The starting design was a 70-residue minibinder whose two helices lay against a bacterial STAS/SEC14 domain-containing protein. All complexes here were modelled, and the binding outcomes are predictions drawn from them, not measurements.

Target: MFTVVKEQGPNVIVEAEGMIHSSDYDVLTPTLEGVVKEHGHANLMIIAEGLKGETPRAMTKDAEFGFGVYKDVKKFALVSDETWLRVAVHMMSPFTGTEEKVFGLDERADAEAWLTA

Starting binder: QEPAGLSLEQVEEALKKMLRWFEKAVERVLEEGEEEDEEEVTLESLKKDRAIFVKHLEIIYEMWKKLLAQ

A model of the two together, with the target as the first chain:
């Protein structure tokens, strides 16, 4: 489940917990699209504490997200200790204009400071 | 700046891991009965989802192949 825990100007901070379903992207994508429309871009932080996985449908939405609205994300912070998520971010890094950085779960405050800088 | 620092072999390995992750998600649905909140999960829907996911992985592979060629 994605929970938007902060939306301030272009900055959107999301907690990812438990199982991610395709419906979570039906909330996240319009949220970012609205921010991009209002501010010209978005900065996204995902905190993946307690994330168990994604459904097969959610994984297709994740991929579509990466080729879609993510192109308007200027900064992306991933707060996670999960190795898989770090690999996924690295795979797309050279093809987006997005500045991407990965933080440990104990570095949440540093991640937010970097995101808003 | 320097290139991304991955070889094509490393790209293939990472994409195989991503496909494995997808296959684990399918196994979880089939074994544990995990459902989409808004839609029923069927064998047909899983086949469609896999095709979409694999298509995205193939696009990523071709993008890396082009990047590493020059």
């Amino acid at each position: 489940m994605f929970t938007v825990v902060k939306e301030q100007g272009p900055n959107v901070i999301v907690e990812a917990e438990g199982m991610i379903h395709s419906s979570d992207y039906d909330v996240l994508t319009p949220t970012l699209e609205g921010v991009v429309k209002e501010h010209g871009h978005a900065n996204l932080m995902i905190i993946a504490e307690g994330l168990k996985g994604e459904t097969p449908r959610a994984m297709t939405k994740d991929a579509e997200f990466g080729f879609g609205v993510y192109k308007d994300v200027k900064k992306f912070a991933l707060v996670s200790d999960e190795t898989w998520l770090r690999v996924a971010v690295h795979m797309m890094s050279p093809f987006t204009g997005t500045e991407e950085k990965v933080f440990g779960l104990d570095e949440r405050a540093d991640a937010e400071a970097w995101l808003t800088a | 700046q320097e290139p991304a620092g991955l070889s094509l072999e490393q790209v293939e390995e990472a994409l195989k891991k991503m496909l494995r992750w997808f296959e684990k998600a399918v196994e979880r649905v089939l074994e544990e009965g995990e459902e989409e909140d808004e839609e029923e999960v069927t064998l047909e829907s899983l086949k469609k989802d896999r095709a979409i996911f694999v298509k995205h992985l193939e696009i990523i592979y071709e993008m890396w192949k082009k990047l590493l060629a020059q």

The helices covered a largely hydrophobic surface including the target's Pro56, Met59, Phe67, Trp84, Met91 and Phe95. Binder Glu36, in the connecting loop, hydrogen-bonded to target Ser22 and Thr55, while binder Glu39 and Asp49 formed salt bridges with target Arg57. Each step mutated the best binder so far, the template.

Step 1 put histidine in place of Leu6, tyrosine in place of Trp21, lysine in place of Ala25 and isoleucine in place of Asp49. The flag was a large predicted affinity loss. No reliable pose emerged, but isoleucine could not have kept the salt bridge to target Arg57, and lysine may have crowded target Pro56.

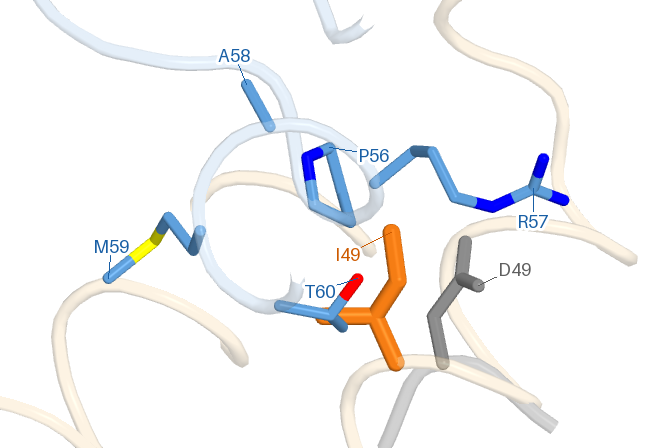
Isoleucine (orange) in place of Asp49 (gray), overlaid on the template's pose near target Arg57 and Thr60 (blue). The close-ups each come from a single predicted structure, whose polar contacts are dashed; the discussion ignores those that don't recur across predictions.

Step 2, with valine in place of Ala4, methionine in place of Arg28 and lysine in place of Leu67, was probably indistinguishable from the template. Valine gained contact with target Pro94, and methionine kept target Met19. Lysine still lay against target Pro94 and Phe95, perhaps using its hydrocarbon stem as leucine's substitute.

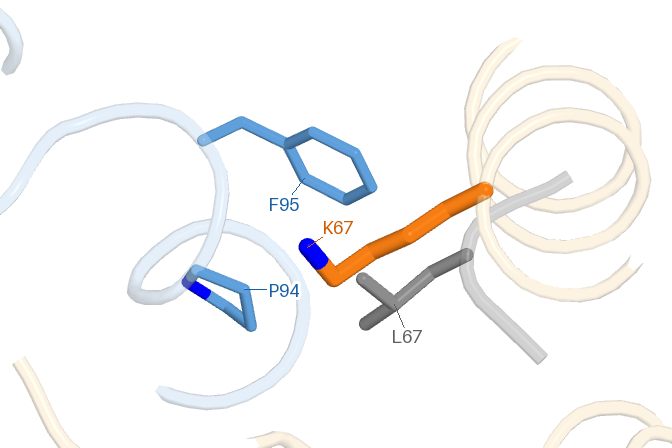
Lysine in place of Leu67, beside target Pro94 and Phe95.

Step 3 introduced threonine in place of Val11, glutamate in place of Met18 and isoleucine in place of Glu38. Predicted binding fell sharply. The binder could not be placed confidently. Val11 and Met18 had rested on target Met91 and Trp84, so polar groups plausibly suited that greasy patch poorly.

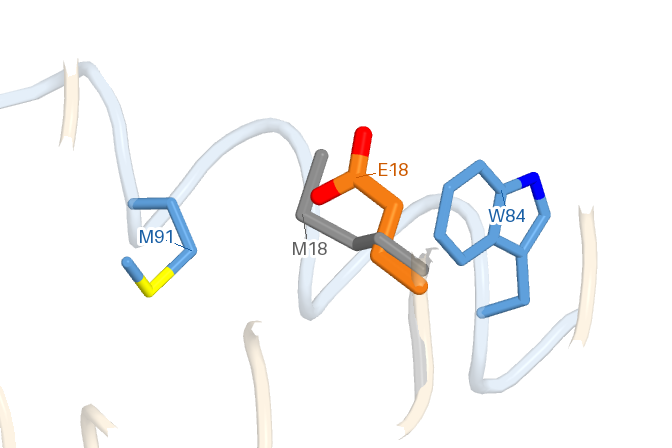
Glutamate in place of Met18, overlaid on the template's pose near target Trp84 and Met91.

Step 4 had phenylalanine in place of both Leu6 and Ala25, leucine in place of Met18 and tyrosine in place of Glu39: probably a much worse binder. Phe25 reached beyond target Pro56 to Gly53, Met59 and Trp84, yet the extra contact brought no net benefit. Tyr39 only hydrogen-bonded and packed against target Arg57, and the lost charge pairing may have mattered.

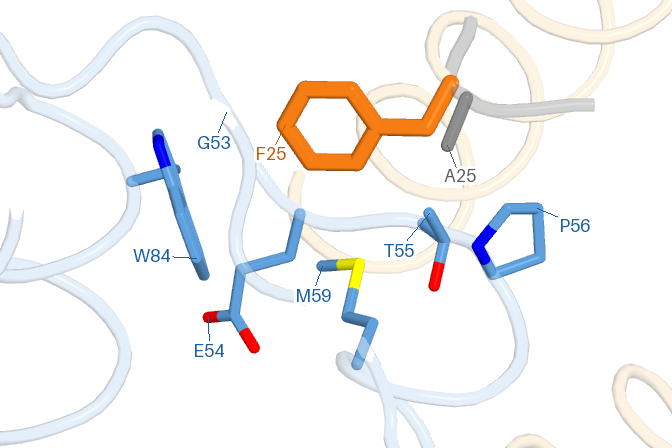
Phenylalanine in place of Ala25, among target Gly53, Pro56, Met59 and Trp84.

Step 5 used aspartate in place of Glu34, phenylalanine in place of Leu46 and asparagine in place of Asp49. It was flagged for a large predicted drop in affinity. Asp34 kept the hydrogen bond to target His21, and Phe46 stayed on target Pro56. Asparagine resembles aspartate but lacks its charge, making the vanished salt bridge to target Arg57 the leading suspect.

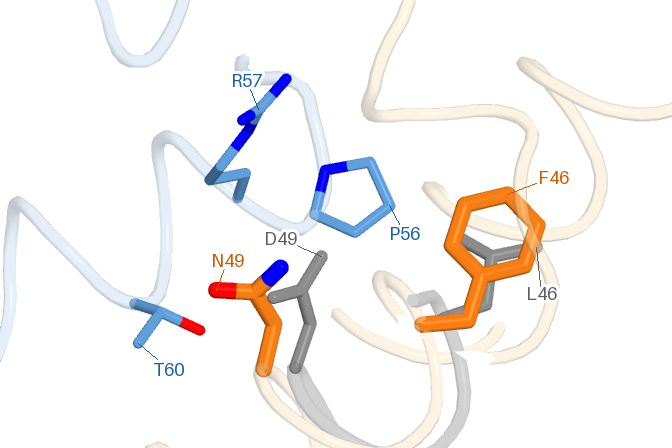
Asparagine in place of Asp49 and phenylalanine in place of Leu46, near target Pro56, Arg57 and Thr60.

Step 6, with isoleucine in place of Met18, tyrosine in place of Glu35 and aspartate in place of Glu38, came out roughly level in predicted affinity. Position 18 swapped target Trp84 for Val87, another hydrophobic partner. The two loop positions hardly engaged the target before or after.

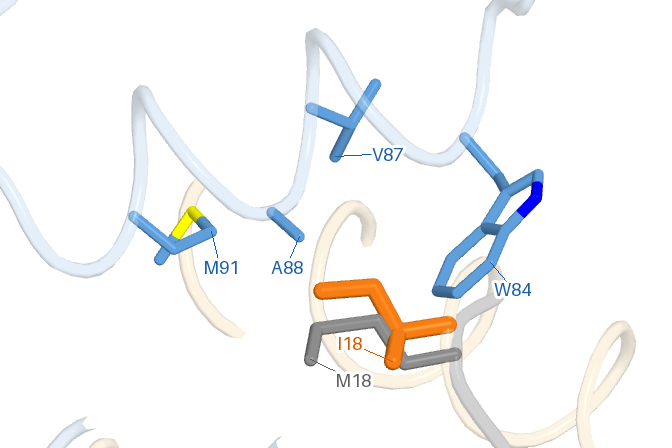
Isoleucine in place of Met18, near target Trp84 and Val87.

Step 7 brought arginine in place of both Met18 and Glu27, and methionine in place of Phe22. Modelled binding was essentially unaltered. Flexible, hydrophobic Met22 preserved the packing on target Pro56 and Met59. Arg18 merely grazed the target and Arg27 stayed clear, while binder Glu38 picked up hydrogen bonds to target Ser22.

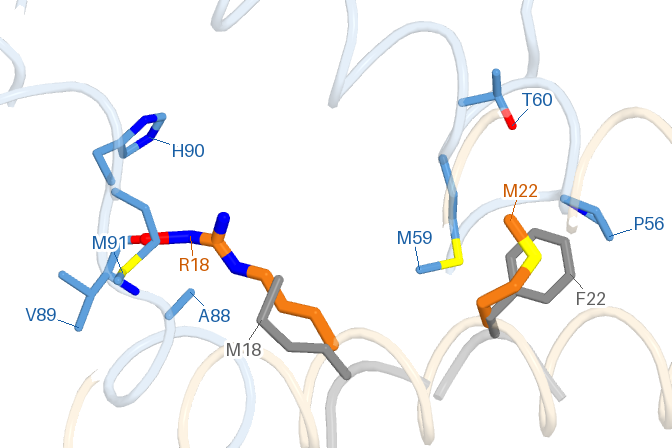
Methionine in place of Phe22 and arginine in place of Met18, near target Pro56, Met59 and Met91.

Step 8 set valine in place of both Phe22 and Phe53, threonine in place of Glu34 and tyrosine in place of Ile60: likely a weaker binder. Val22 lost target Pro56 and only brushed Met59, and Thr34 lost the bond to target His21. Those losses seemingly outweighed Tyr60 reaching target Phe67.

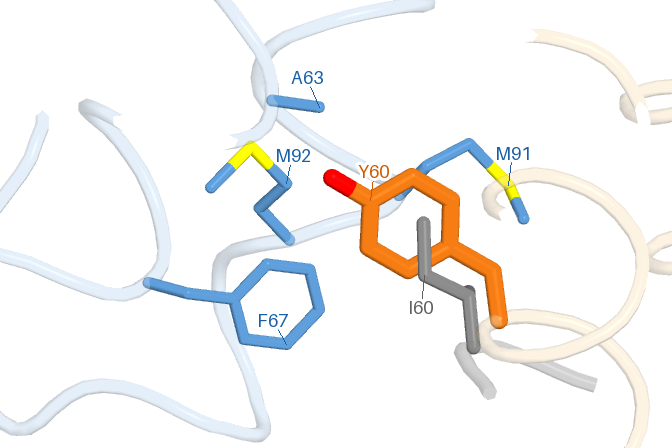
Tyrosine in place of Ile60, near target Phe67 and Met92.

Step 9 tried tyrosine in place of Phe22, alanine in place of Glu35, arginine in place of Glu39 and glutamine in place of Leu46. The prediction flagged an affinity loss. Tyr22 kept its partners, but polar Gln46 nearly let go of target Pro56. The charge reversal at 39 removed a salt bridge to target Arg57, and either loss could have contributed.

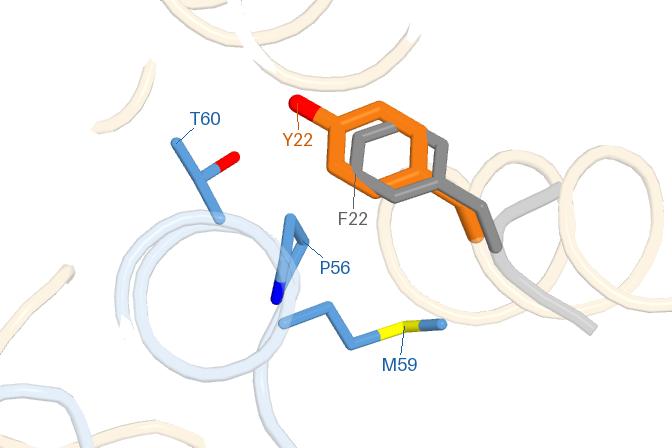
Tyrosine in place of Phe22, beside target Pro56 and Met59.

Step 10, with tryptophan in place of Met18, lysine in place of Val29, histidine in place of Glu38 and leucine in place of Trp64, was probably far looser than the template. It gave no dependable pose. Trp64 had covered target Met91, Pro94 and Phe95 and hydrogen-bonded to the Met91 backbone, a bond leucine's side chain cannot make.

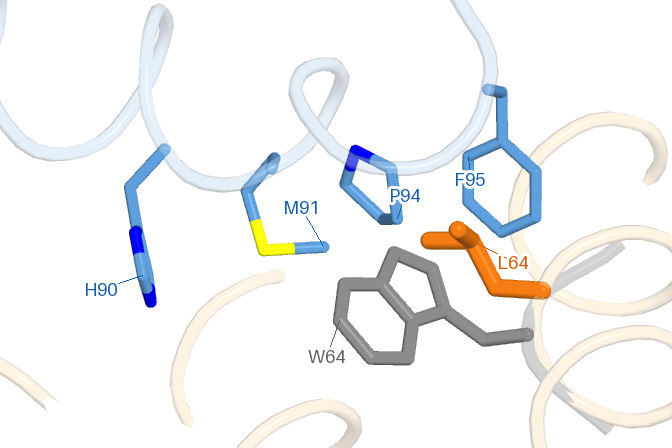
Leucine in place of Trp64, overlaid on the template's pose near target Met91, Pro94 and Phe95.

Step 11 placed isoleucine in place of Leu15, tryptophan in place of Val26 and methionine in place of Ile59. Expected binding stayed about the same. Ile15 and Met59 of the binder maintained hydrophobic contact with target Met91 and Phe67, respectively. Trp26 only skimmed target Pro56, suggesting that valine's contact there was dispensable.

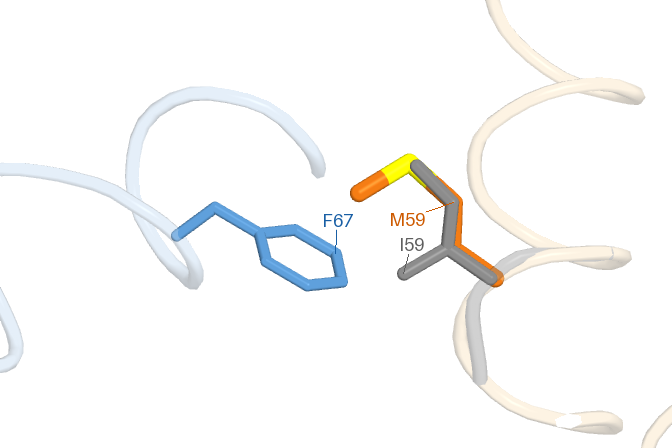
Methionine in place of Ile59, against target Phe67.

Step 12 had lysine in place of Glu35, leucine in place of Glu36 and serine in place of Ile52: probably a poorer binder. Leucine touched target His21 and Thr55 but could not reproduce glutamate's hydrogen bonds to target Ser22 and Thr55. Serine also gave up most of the packing on target Thr60.

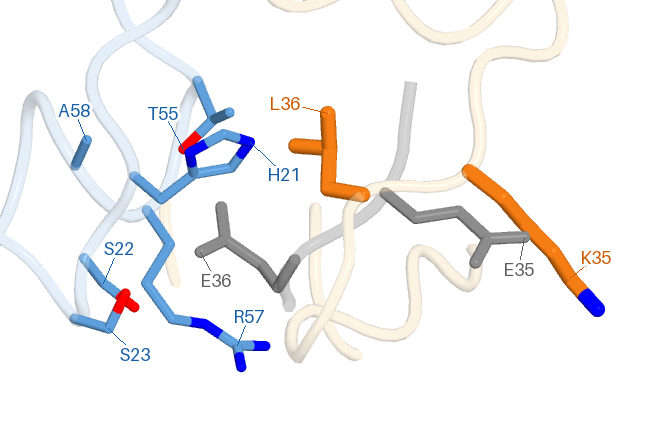
Leucine in place of Glu36 and lysine in place of Glu35, near target His21, Ser22 and Thr55.

Step 13 introduced asparagine in place of Ala4, aspartate in place of Glu38 and tyrosine in place of His56. The flag was a predicted affinity gain, and this became the template. Tyrosine's larger ring kept target Ala63 and Phe67 and added Glu64. That was a plausible, though not isolated, cause, since Asn4 made little contact and Asp38 sat near the like-charged target Asp26.

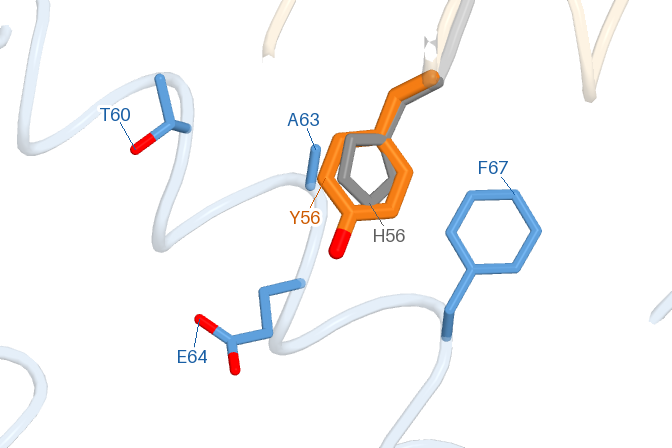
Tyrosine in place of His56, beside target Ala63, Glu64 and Phe67.

Step 14, with isoleucine in place of Leu6, histidine in place of Lys17 and glutamine in place of Trp21, probably bound much like the new template. Positions 6 and 17 had no lasting target contact. Glutamine lost target Val87 but kept Trp84, so a large aromatic seemed unnecessary there.

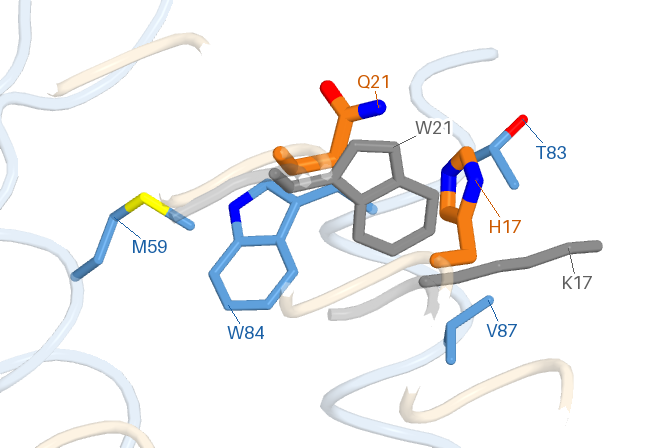
Glutamine in place of Trp21 and histidine in place of Lys17, near target Trp84 and Val87.

Step 15 used glutamate in place of Asp38, serine in place of Asp49, alanine in place of Tyr56 and glutamine in place of Leu67. Computed binding was greatly reduced. Serine lost target Arg57 and Thr60, alanine scarcely reached target Ala63 and Phe67, and glutamine lost target Pro94. With so much removed together, no single mutation could be blamed.

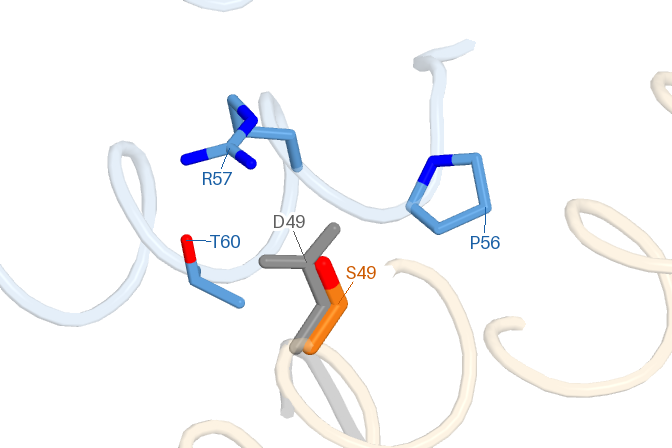
Serine in place of Asp49, near target Pro56, Arg57 and Thr60.

Step 16 brought asparagine in place of Glu2, tyrosine in place of Asn4 and tryptophan in place of Val29: likely a far weaker binder. Tyr4 gained target Pro94, but Trp29 left target Pro56. Binder Glu36 also lost its hydrogen bonds to target Ser22 and Thr55, perhaps because the bulky tryptophan disturbed the nearby loop.

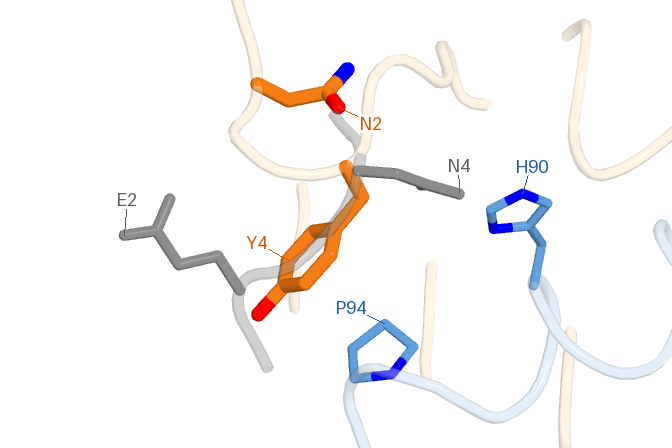
Tyrosine in place of Asn4 and asparagine in place of Glu2, with target His90 and Pro94.

Step 17 set tyrosine in place of Phe22, leucine in place of Tyr56 and aspartate in place of Leu67. It was flagged for a large predicted affinity loss. Positions 22 and 56 kept their partners, so contacts explained little. Asp67 lost target Pro94, and its short, charged side chain probably suited target Phe95 badly.

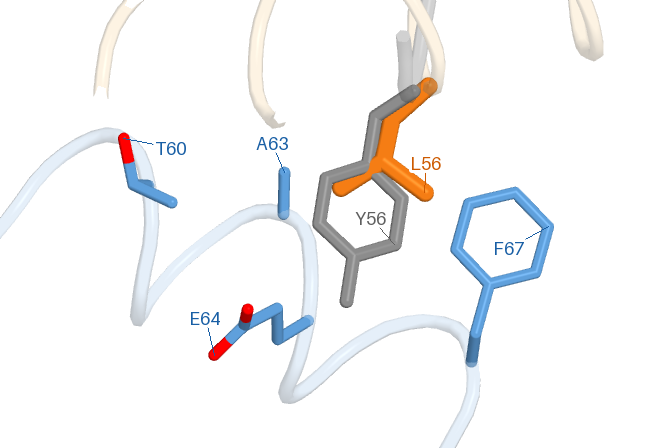
Leucine in place of Tyr56, beside target Ala63, Glu64 and Phe67.

Step 18, with proline in place of Glu2, valine in place of Ala14, glutamine in place of Trp21 and lysine in place of Ile59, was probably tighter than the template and replaced it. Val14 kept target Met91 and added Val87, which position 21 relinquished, so it may have filled that gap. Lys59 still lay on target Phe67, and Pro2 made no steady contact.

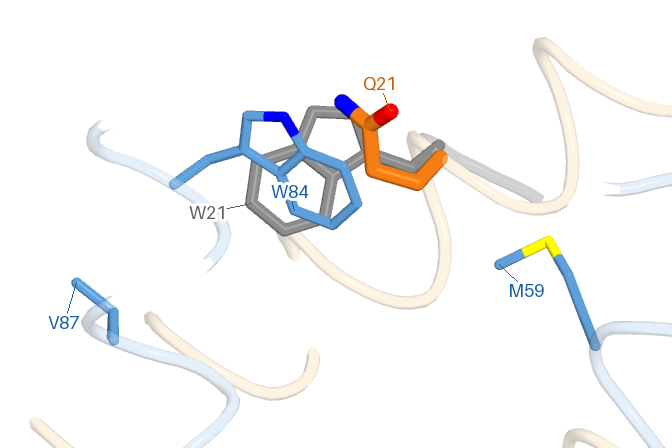
Glutamine in place of Trp21, near target Met59, Trp84 and Val87.

That design was the best overall, with a confidently modelled interface and better predicted binding than the start. It carried Asn4, Asp38 and Tyr56 from step 13, plus Pro2, Val14, Gln21 and Lys59.

Final binder: QPPNGLSLEQVEEVLKKMLRQFEKAVERVLEEGEEEDDEEVTLESLKKDRAIFVKYLEKIYEMWKKLLAQ

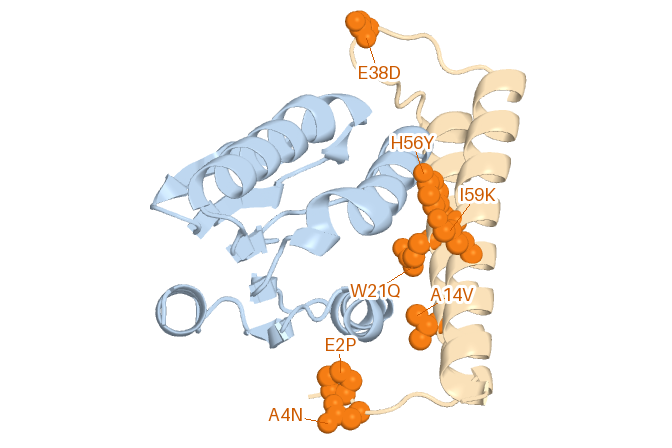
The final complex, with the target pale blue, the binder pale orange and the changed side chains as orange spheres.

Because mutations came in groups, the lessons for individual positions remain inferences. The predictions favored acidic binder residues at 39 and 49 facing target Arg57, and Glu36 bonding to target Ser22 and Thr55. Around target Pro56 and Met59, they favored phenylalanine or methionine at binder position 22, compact Ala25 and Val29, and Leu46. Along the remaining hydrophobic surface, they favored binder Val11 and Val14 on target Met91, Tyr56 on target Phe67, and Trp64 across target Met91, Pro94 and Phe95. Lysine was tolerated at binder positions 59 and 67, and glutamine at 21. The changes to avoid, on these predictions, were removing the acids that face target Arg57, adding bulk at 25 or 29, stripping the hydrogen bonds from Glu36, and putting glutamine or aspartate at 67.